Biochemist: The target is a plastocyanin-like domain-containing protein from Janthinobacterium.

Target sequence: MALAIAQRKIADKPLTVRIKQHDTITLDWTTDEIVNIHLHGYDQLLTVKPGETNAMRINAAVQGRFPVSAHGYGAQAEGKGKQHKHHRETPLMYLEVLPR

Starting minibinder: SEIIKLAKQMATGEVELYVKGNMFNLYLEYDDDGDEVAIELYAYTEEELLPVVRIHYAQYLARNQ

A model of the two together, with the target as the first chain:
Amino acid sequence: MALAIAQRKIADKPLTVRIKQHDTITLDWTTDEIVNIHLHGYDQLLTVKPGETNAMRINAAVQGRFPVSAHGYGAQAEGKGKQHKHHRETPLMYLEVLPR
Amino acid sequence: SEIIKLAKQMATGEVELYVKGNMFNLYLEYDDDGDEVAIELYAYTEEELLPVVRIHYAQYLARNQ
């Protein structure tokens, strides 16, 4: 499944990708600027670089709804940024894993 | 409940156990690798939700240790 990050979003509002427990899915990420992303709950961390397709493979063992967040763009993605323990940011998308 | 006990060990924010659309749901706000996030864990029954929460808890401990 192809997911393109442009202007720090995939769509005007967060997309939800729905699968069932025990499904395997591959998310193929592209971006217009370097970004670090994290699929919470499945421990998937990935750096996505312009001009590359970076694959995120998920074996859906845990049922739930899990955000993919951006941890940093551009220089923050390439180096250390300060951690900000502020209000939760809007995620790029959600992975929803339904019980069978 | 054991579900709430495990959730509170992870939580940095709100914890809520509720029924939605014929499923038991745990809503959990927690710090995951320095990022404050909200997740939901699902099962058809509370008894089935406990092992789902336990799997997540084990992954949480492995990552945040």

Structural biologist: Nothing here is measured in a lab; structures and outcomes alike are computed predictions.

Biochemist: True or false: changing the binder's Lys8 to Arg and Arg63 to Lys is predicted to cost it some binding.

Structural biologist: False; predicted binding improves, and this variant becomes the current lead. Position 8, in the first helix, has no steady target contact either way. In the second helix, Lys63 keeps arginine's packing and salt bridge with target Asp43. Both edits preserve positive charge, and the contacts don't explain the gain.

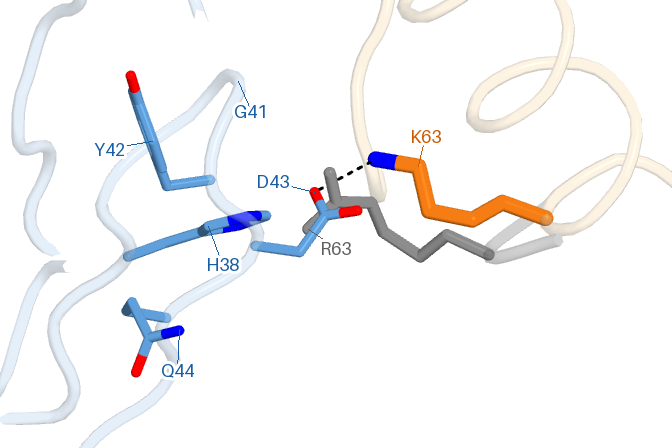
Arg63 to Lys near target Asp43, with the old side chain gray, the new one orange and target residues blue. Here and below, any dashes link polar atoms that lie close in one sampled model; a bond that most other predictions lack is treated as absent in the text.

Biochemist: Is Ala38 to Val, Glu40 to Leu and Tyr42 to Asp a predicted upgrade?

Structural biologist: No, a large downgrade, with no reliable placement on the target. All three lie in the binder's third strand. In the lead, Ala38 grazes target Pro67 and Arg88, while Glu40 and Tyr42 pair backbones with target Arg65 and Gln63. Glu40 also salt-bridges that arginine, and Tyr42 lies across a patch including target Gly64, Glu96 and Leu98, hydrogen-bonding to the glutamate. Leucine cannot form the salt bridge, and aspartate replaces a broad ring with a small negative group. Either could hurt.

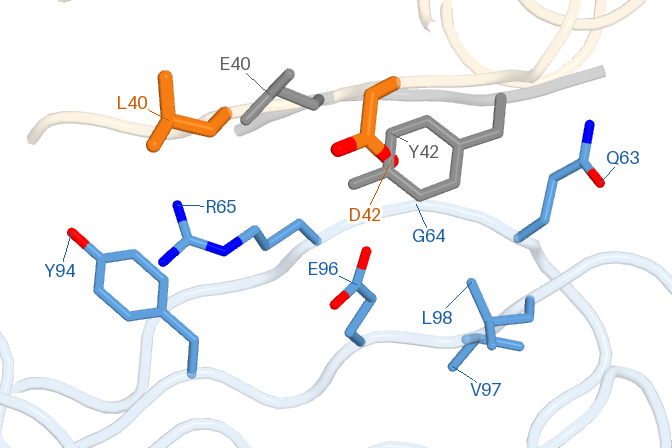
Tyr42 to Asp and Glu40 to Leu beside target Gln63, Arg65 and Glu96.

Biochemist: Predict the effect of Asp31 to Glu, Asp35 to Glu and Glu36 to Pro on complex formation.

Structural biologist: It is predicted to be favoured, and all three carry forward. Glu31, in the second strand, gains a hydrogen bond to target His84. In the third strand, Glu35 keeps aspartate's hydrogen bonds to target Ser69 and His71 and adds one to His40, plausibly through its longer reach. Pro36 packs against target Lys85, His87 and Arg88, which glutamate only brushed. Binder Ile39 loses its packing on target Pro67, and no edit can take sole credit.

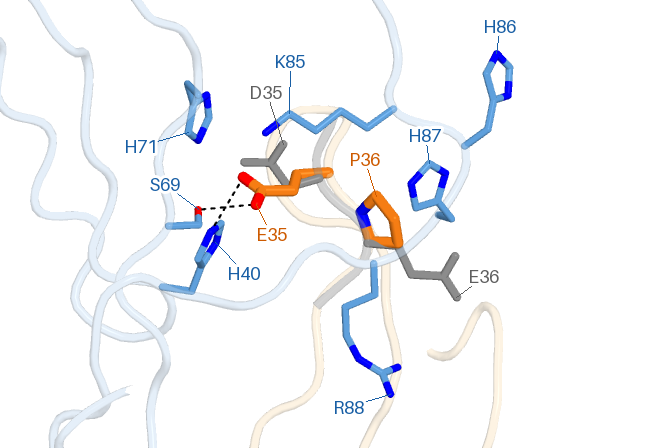
Asp35 to Glu and Glu36 to Pro among target His40, Ser69, His71, Lys85, His87 and Arg88.

Biochemist: How do Glu35 to Thr and Ile39 to Asp look for binding?

Structural biologist: Very poor; predicted binding deteriorates sharply, and no dependable pose emerges. Threonine is probably too short to reproduce Glu35's hydrogen bonds. Aspartate puts a charge where Ile39, further along the strand, rests on target Phe66, a nonpolar surface better suited to a hydrocarbon side chain.

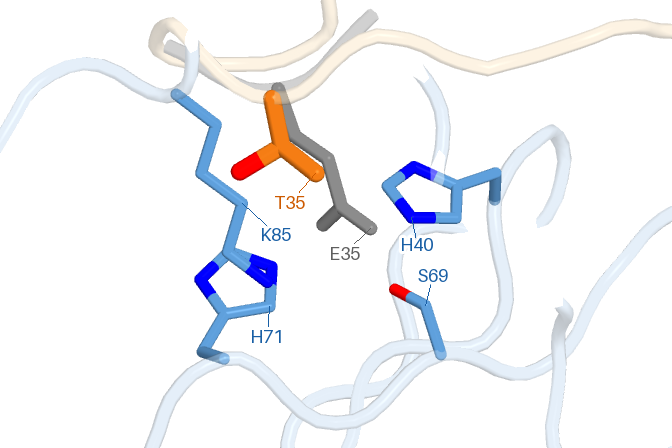
Glu35 to Thr, laid onto the earlier pose, near target His40, Ser69, His71 and Lys85.

Biochemist: Is the variant with Ala38 to Val, Glu40 to Gln and Tyr42 to Glu a stronger binder in the predictions?

Structural biologist: No, far weaker, and its position is again uncertain. Glutamine has glutamate's shape but lacks the charge that complements target Arg65, while Glu42 would bring like charge toward target Glu96. Valine replaces the alanine resting on target Arg88, as in the earlier variant at these positions, so its role remains unresolved.

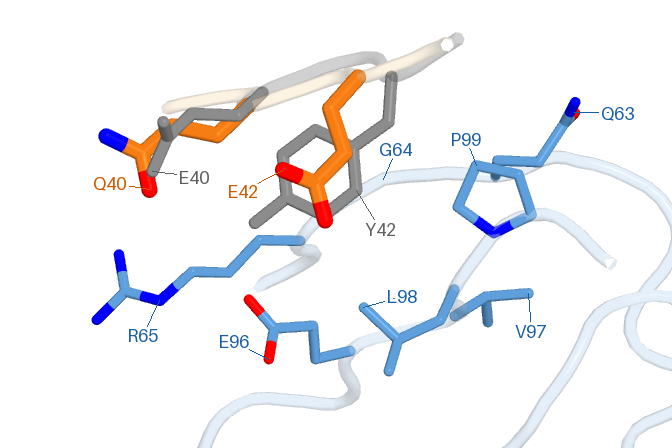
Tyr42 to Glu and Glu40 to Gln, laid onto the earlier pose, beside target Gln63, Arg65 and Glu96.

Biochemist: True or false: Tyr27 to Met, Asp32 to Asn and Ala38 to His would weaken predicted binding.

Structural biologist: True, by a lot. In the second strand, Met27 loses tyrosine's faint touch on target Arg88, and Asn32 hydrogen-bonds to target His71 instead of His40. The binder's new His38 gives up alanine's packing on Arg88. Binder Glu35 loses its bond to His40 and replaces binder Glu29 as Arg88's salt-bridge partner. This rearranged polar network may be the cost.

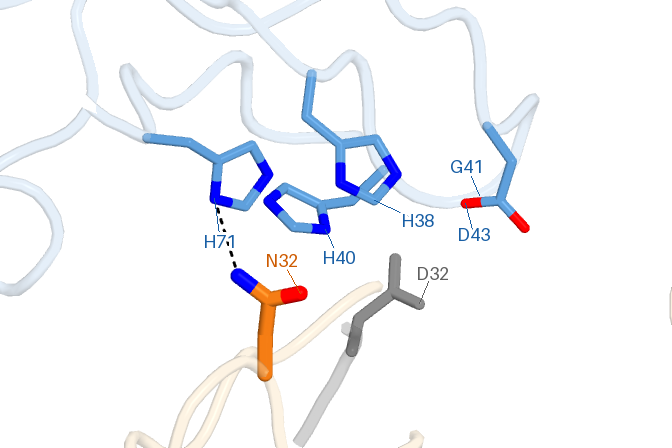
Asp32 to Asn near target His40, Asp43 and His71.

Biochemist: Are Pro36 to Val and Ala43 to Leu an expected upgrade?

Structural biologist: No, a steep downgrade, with no trustworthy pose. Valine lacks the backbone-restraining ring that Pro36 sets against the target's Lys85 to Arg88 loop. Ala43, in the third strand, only skims target Pro99, so leucine might crowd the binder's own fold. Both explanations are tentative.

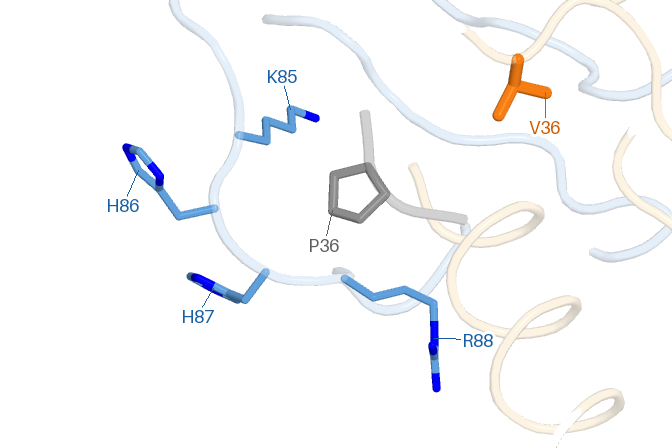
Pro36 to Val, laid onto the earlier pose, beside target Lys85, His87 and Arg88.

Biochemist: What is predicted for complex formation with Asp32 to Leu, Gly34 to Gln and Ala38 to Trp?

Structural biologist: It is predicted to be disfavoured. Trp38 extends alanine's packing on target Arg88 to Pro67 and His40. However, Leu32 trades its hydrogen bond with His40 for packing on target Asp43, and binder Glu35 also lets go of His40. Gln34, in the loop before the third strand, loses glycine's backbone bond to target Lys85. The extra packing apparently cannot offset these losses.

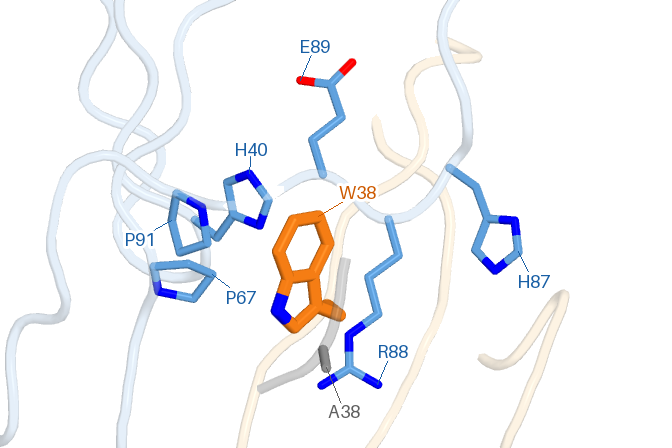
Ala38 to Trp among target His40, Pro67 and Arg88.

Biochemist: How do Glu35 to Ser, Ile39 to Tyr and Tyr44 to Thr look?

Structural biologist: Very poor, with a large predicted loss. Short Ser35 makes none of glutamate's hydrogen bonds to target His40, Ser69 and His71, the likeliest cause. Tyr39 retains contact with target Phe66 and spreads onto His40 and Gly41. Thr44, in the loop after the strand, still packs on target Pro99 but loses tyrosine's hydrogen bond there and its contact with target Arg100.

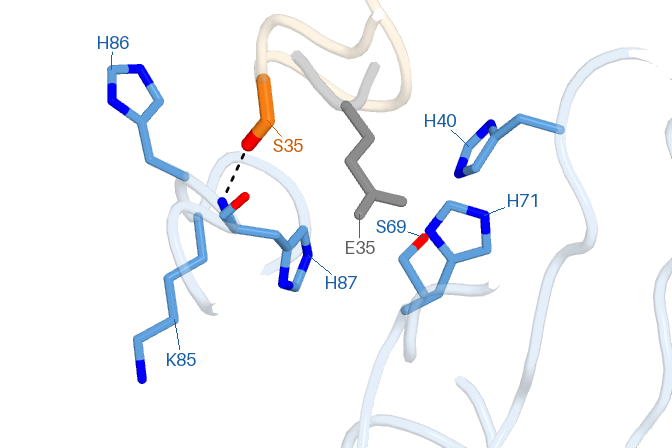
Glu35 to Ser near target His40, Ser69, His71 and Lys85.

Biochemist: Do Val37 to Gln, Leu41 to Asn and Ala43 to Val give a stronger predicted binder?

Structural biologist: No, a much weaker one, which docks differently. Val37 and Leu41 offer nonpolar third-strand surfaces to target His40 and Phe66. Their polar replacements leave those partners: Gln37 grazes target His71, and Asn41 hydrogen-bonds to target Gly41's backbone. Binder Val43 now meets Phe66. I infer that the original nonpolar side chains help position the strand.

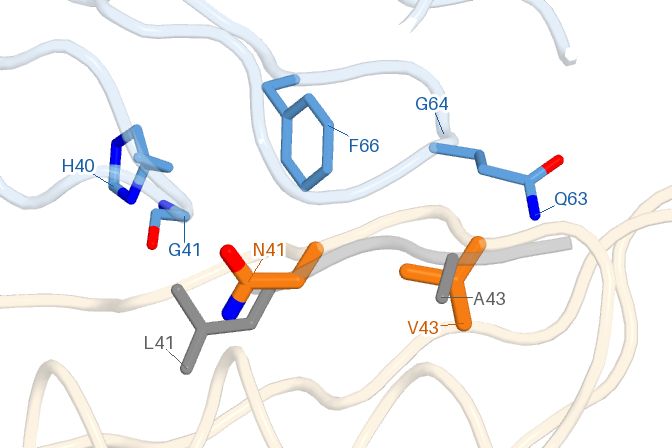
Leu41 to Asn and Ala43 to Val near target Gly41 and Phe66, with the old binder laid onto the new pose.

Biochemist: True or false: Tyr27 to Arg and Glu31 to Gln would cost some predicted binding.

Structural biologist: False; it stays about the same, and the lead is unchanged. Arg27 puts positive charge near target Arg88, and Gln31 drops the hydrogen bond to target His84. Both positions seem peripheral, which suggests that bond contributed little to the earlier gain.

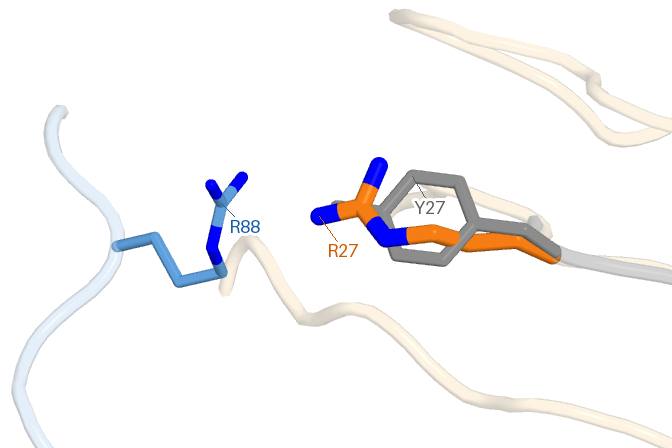
Tyr27 to Arg beside target Arg88.

Biochemist: Is Tyr30 to Asn, Val52 to Ile and His56 to Asn an upgrade in the predictions?

Structural biologist: No, a severe downgrade, without a credible pose. In the lead, second-strand Tyr30 and second-helix His56 only brush target Gly41, while Val52, in the same helix, brushes target Val62 and Gln63. Such light contacts don't explain the result, though replacing two rings with asparagines might disturb the binder's own packing.

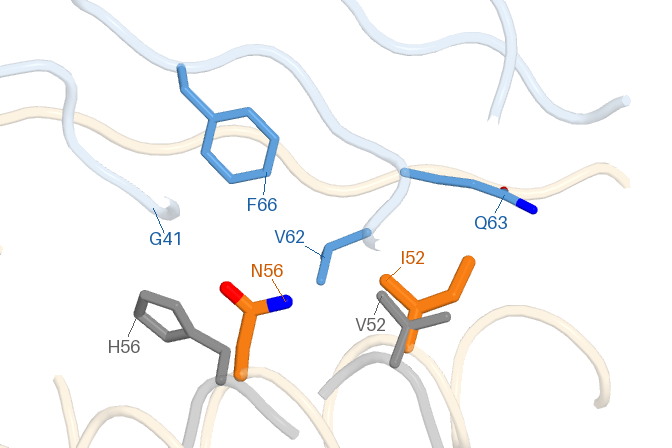
Val52 to Ile and His56 to Asn near target Gly41, Val62, Gln63 and Phe66.

Biochemist: Predict how Tyr44 to Glu, Val52 to Ala and His56 to Ile affect complex formation.

Structural biologist: It is predicted to be favoured, making this the current lead. Ile56 packs against target Gly41, where histidine hardly reached, and Ala52 just grazes target Val62. Glu44 gives up tyrosine's hydrogen bond and packing at target Pro99, so those appear dispensable. The helix may sit better with this pair of nonpolar residues, but the edits aren't separated.

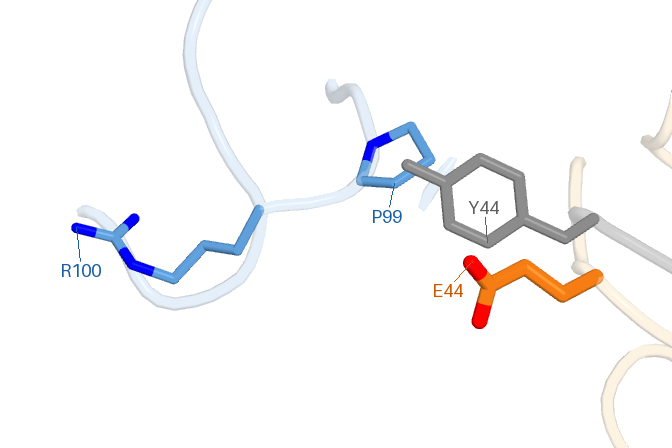
Tyr44 to Glu beside target Pro99 and Arg100.

Biochemist: How do Val37 to Ser and Tyr42 to Ser look for binding?

Structural biologist: Very poor; predicted binding falls steeply. Ser37 still packs on target His40 and even adds a hydrogen bond. Ser42 keeps the backbone pairing with target Gln63 but loses the ring's packing and its bond to target Glu96. Binder Glu40's salt bridge to target Arg65 also disappears. Backbone pairing alone seems insufficient here.

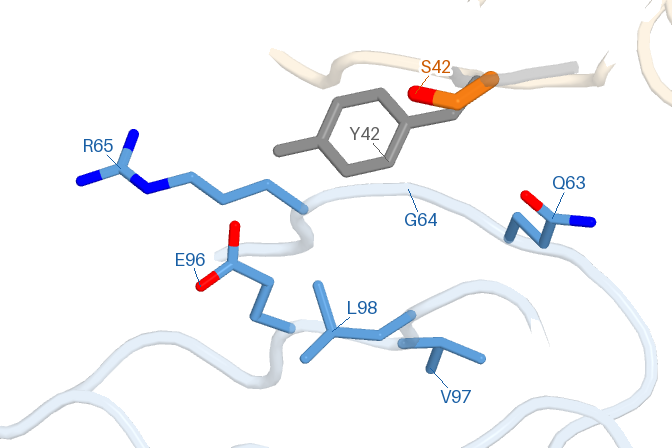
Tyr42 to Ser beside target Gln63, Gly64, Arg65 and Glu96.

Biochemist: Is the variant with Tyr30 to His, Asp32 to Leu and Gly34 to Tyr expected to bind more strongly?

Structural biologist: No, far more weakly. His30 loses a faint contact with target Gly41, Leu32 leaves target His40 for His71, and Tyr34 loses glycine's backbone bond to target Lys85. As in the other variants replacing Asp32, binder Glu35 stops hydrogen-bonding to His40, suggesting that aspartate helps organize this region.

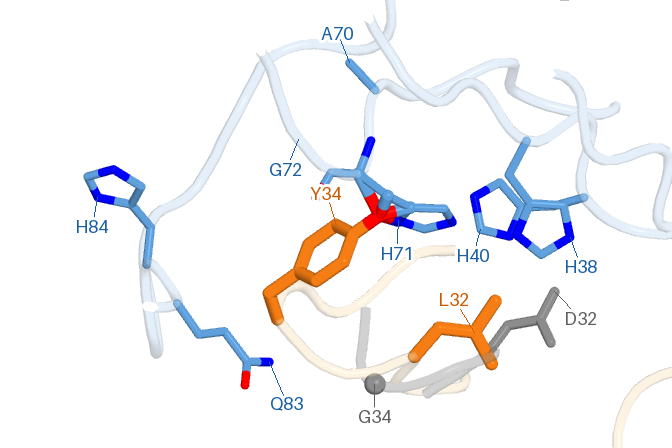
Asp32 to Leu and Gly34 to Tyr near target His40, His71 and His84.

Biochemist: True or false: Ala38 to Leu and Lys63 to Tyr would reduce predicted binding.

Structural biologist: False; it is roughly unchanged, so the lead stays. Leu38 packs on target Arg88 as alanine does, so a larger side chain can fit. Tyr63 loses the salt bridge to target Asp43, while binder Gln59 now packs against that residue. The bridge appears replaceable.

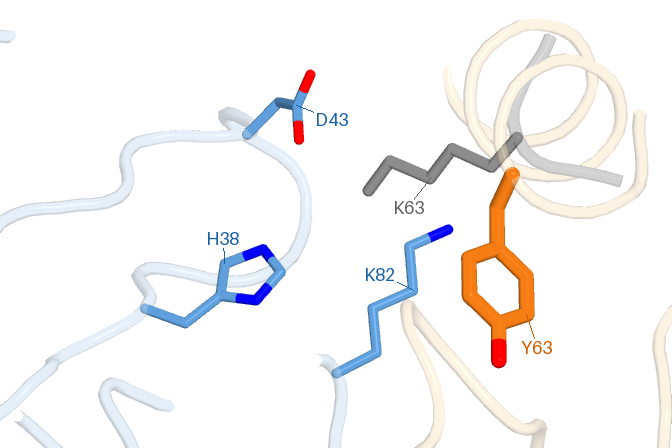
Lys63 to Tyr near target His38, Asp43 and Lys82.

Biochemist: Which design comes out best, and what does this target want?

Structural biologist: The best carries Arg8, Glu31, Glu35, Pro36, Glu44, Ala52, Ile56 and Lys63. It has a confidently modelled interface and far better predicted binding than the start.

Final sequence: SEIIKLARQMATGEVELYVKGNMFNLYLEYEDDGEPVAIELYAETEEELLPAVRIIYAQYLAKNQ

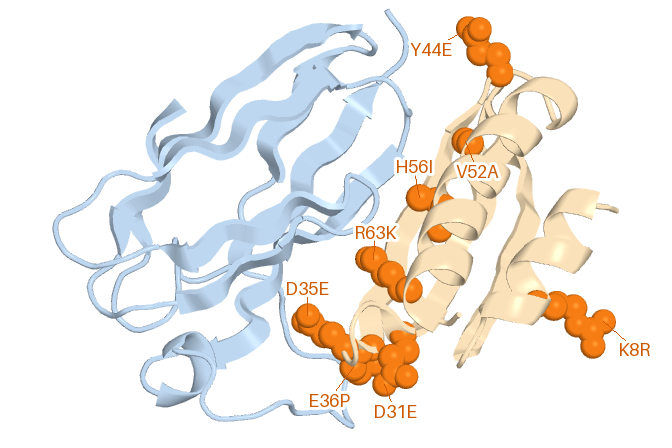
The final complex, with the target pale blue, the binder pale orange and side chains differing from the start as orange spheres.

The predictions favor a binder strand paired with the target's backbone at Gln63 and Arg65, with acidic Glu40 facing Arg65 and aromatic Tyr42 reaching Glu96. They favor nonpolar side chains at binder positions 37, 39 and 41 against target His40 and Phe66, and Ile56 against target Gly41. At the strand's start, binder Asp32 and long, acidic Glu35 engage target His40, while binder Gly34 and Pro36 fit the loop around target Lys85.

Binder positions 27, 31, 44 and 63 look more forgiving, and 38 accepts alanine or leucine. Although the edits come in groups, the predictions argue against shortening Glu35, removing Tyr42's ring, replacing Asp32 or Gly34, or putting polar groups where the strand meets target Phe66.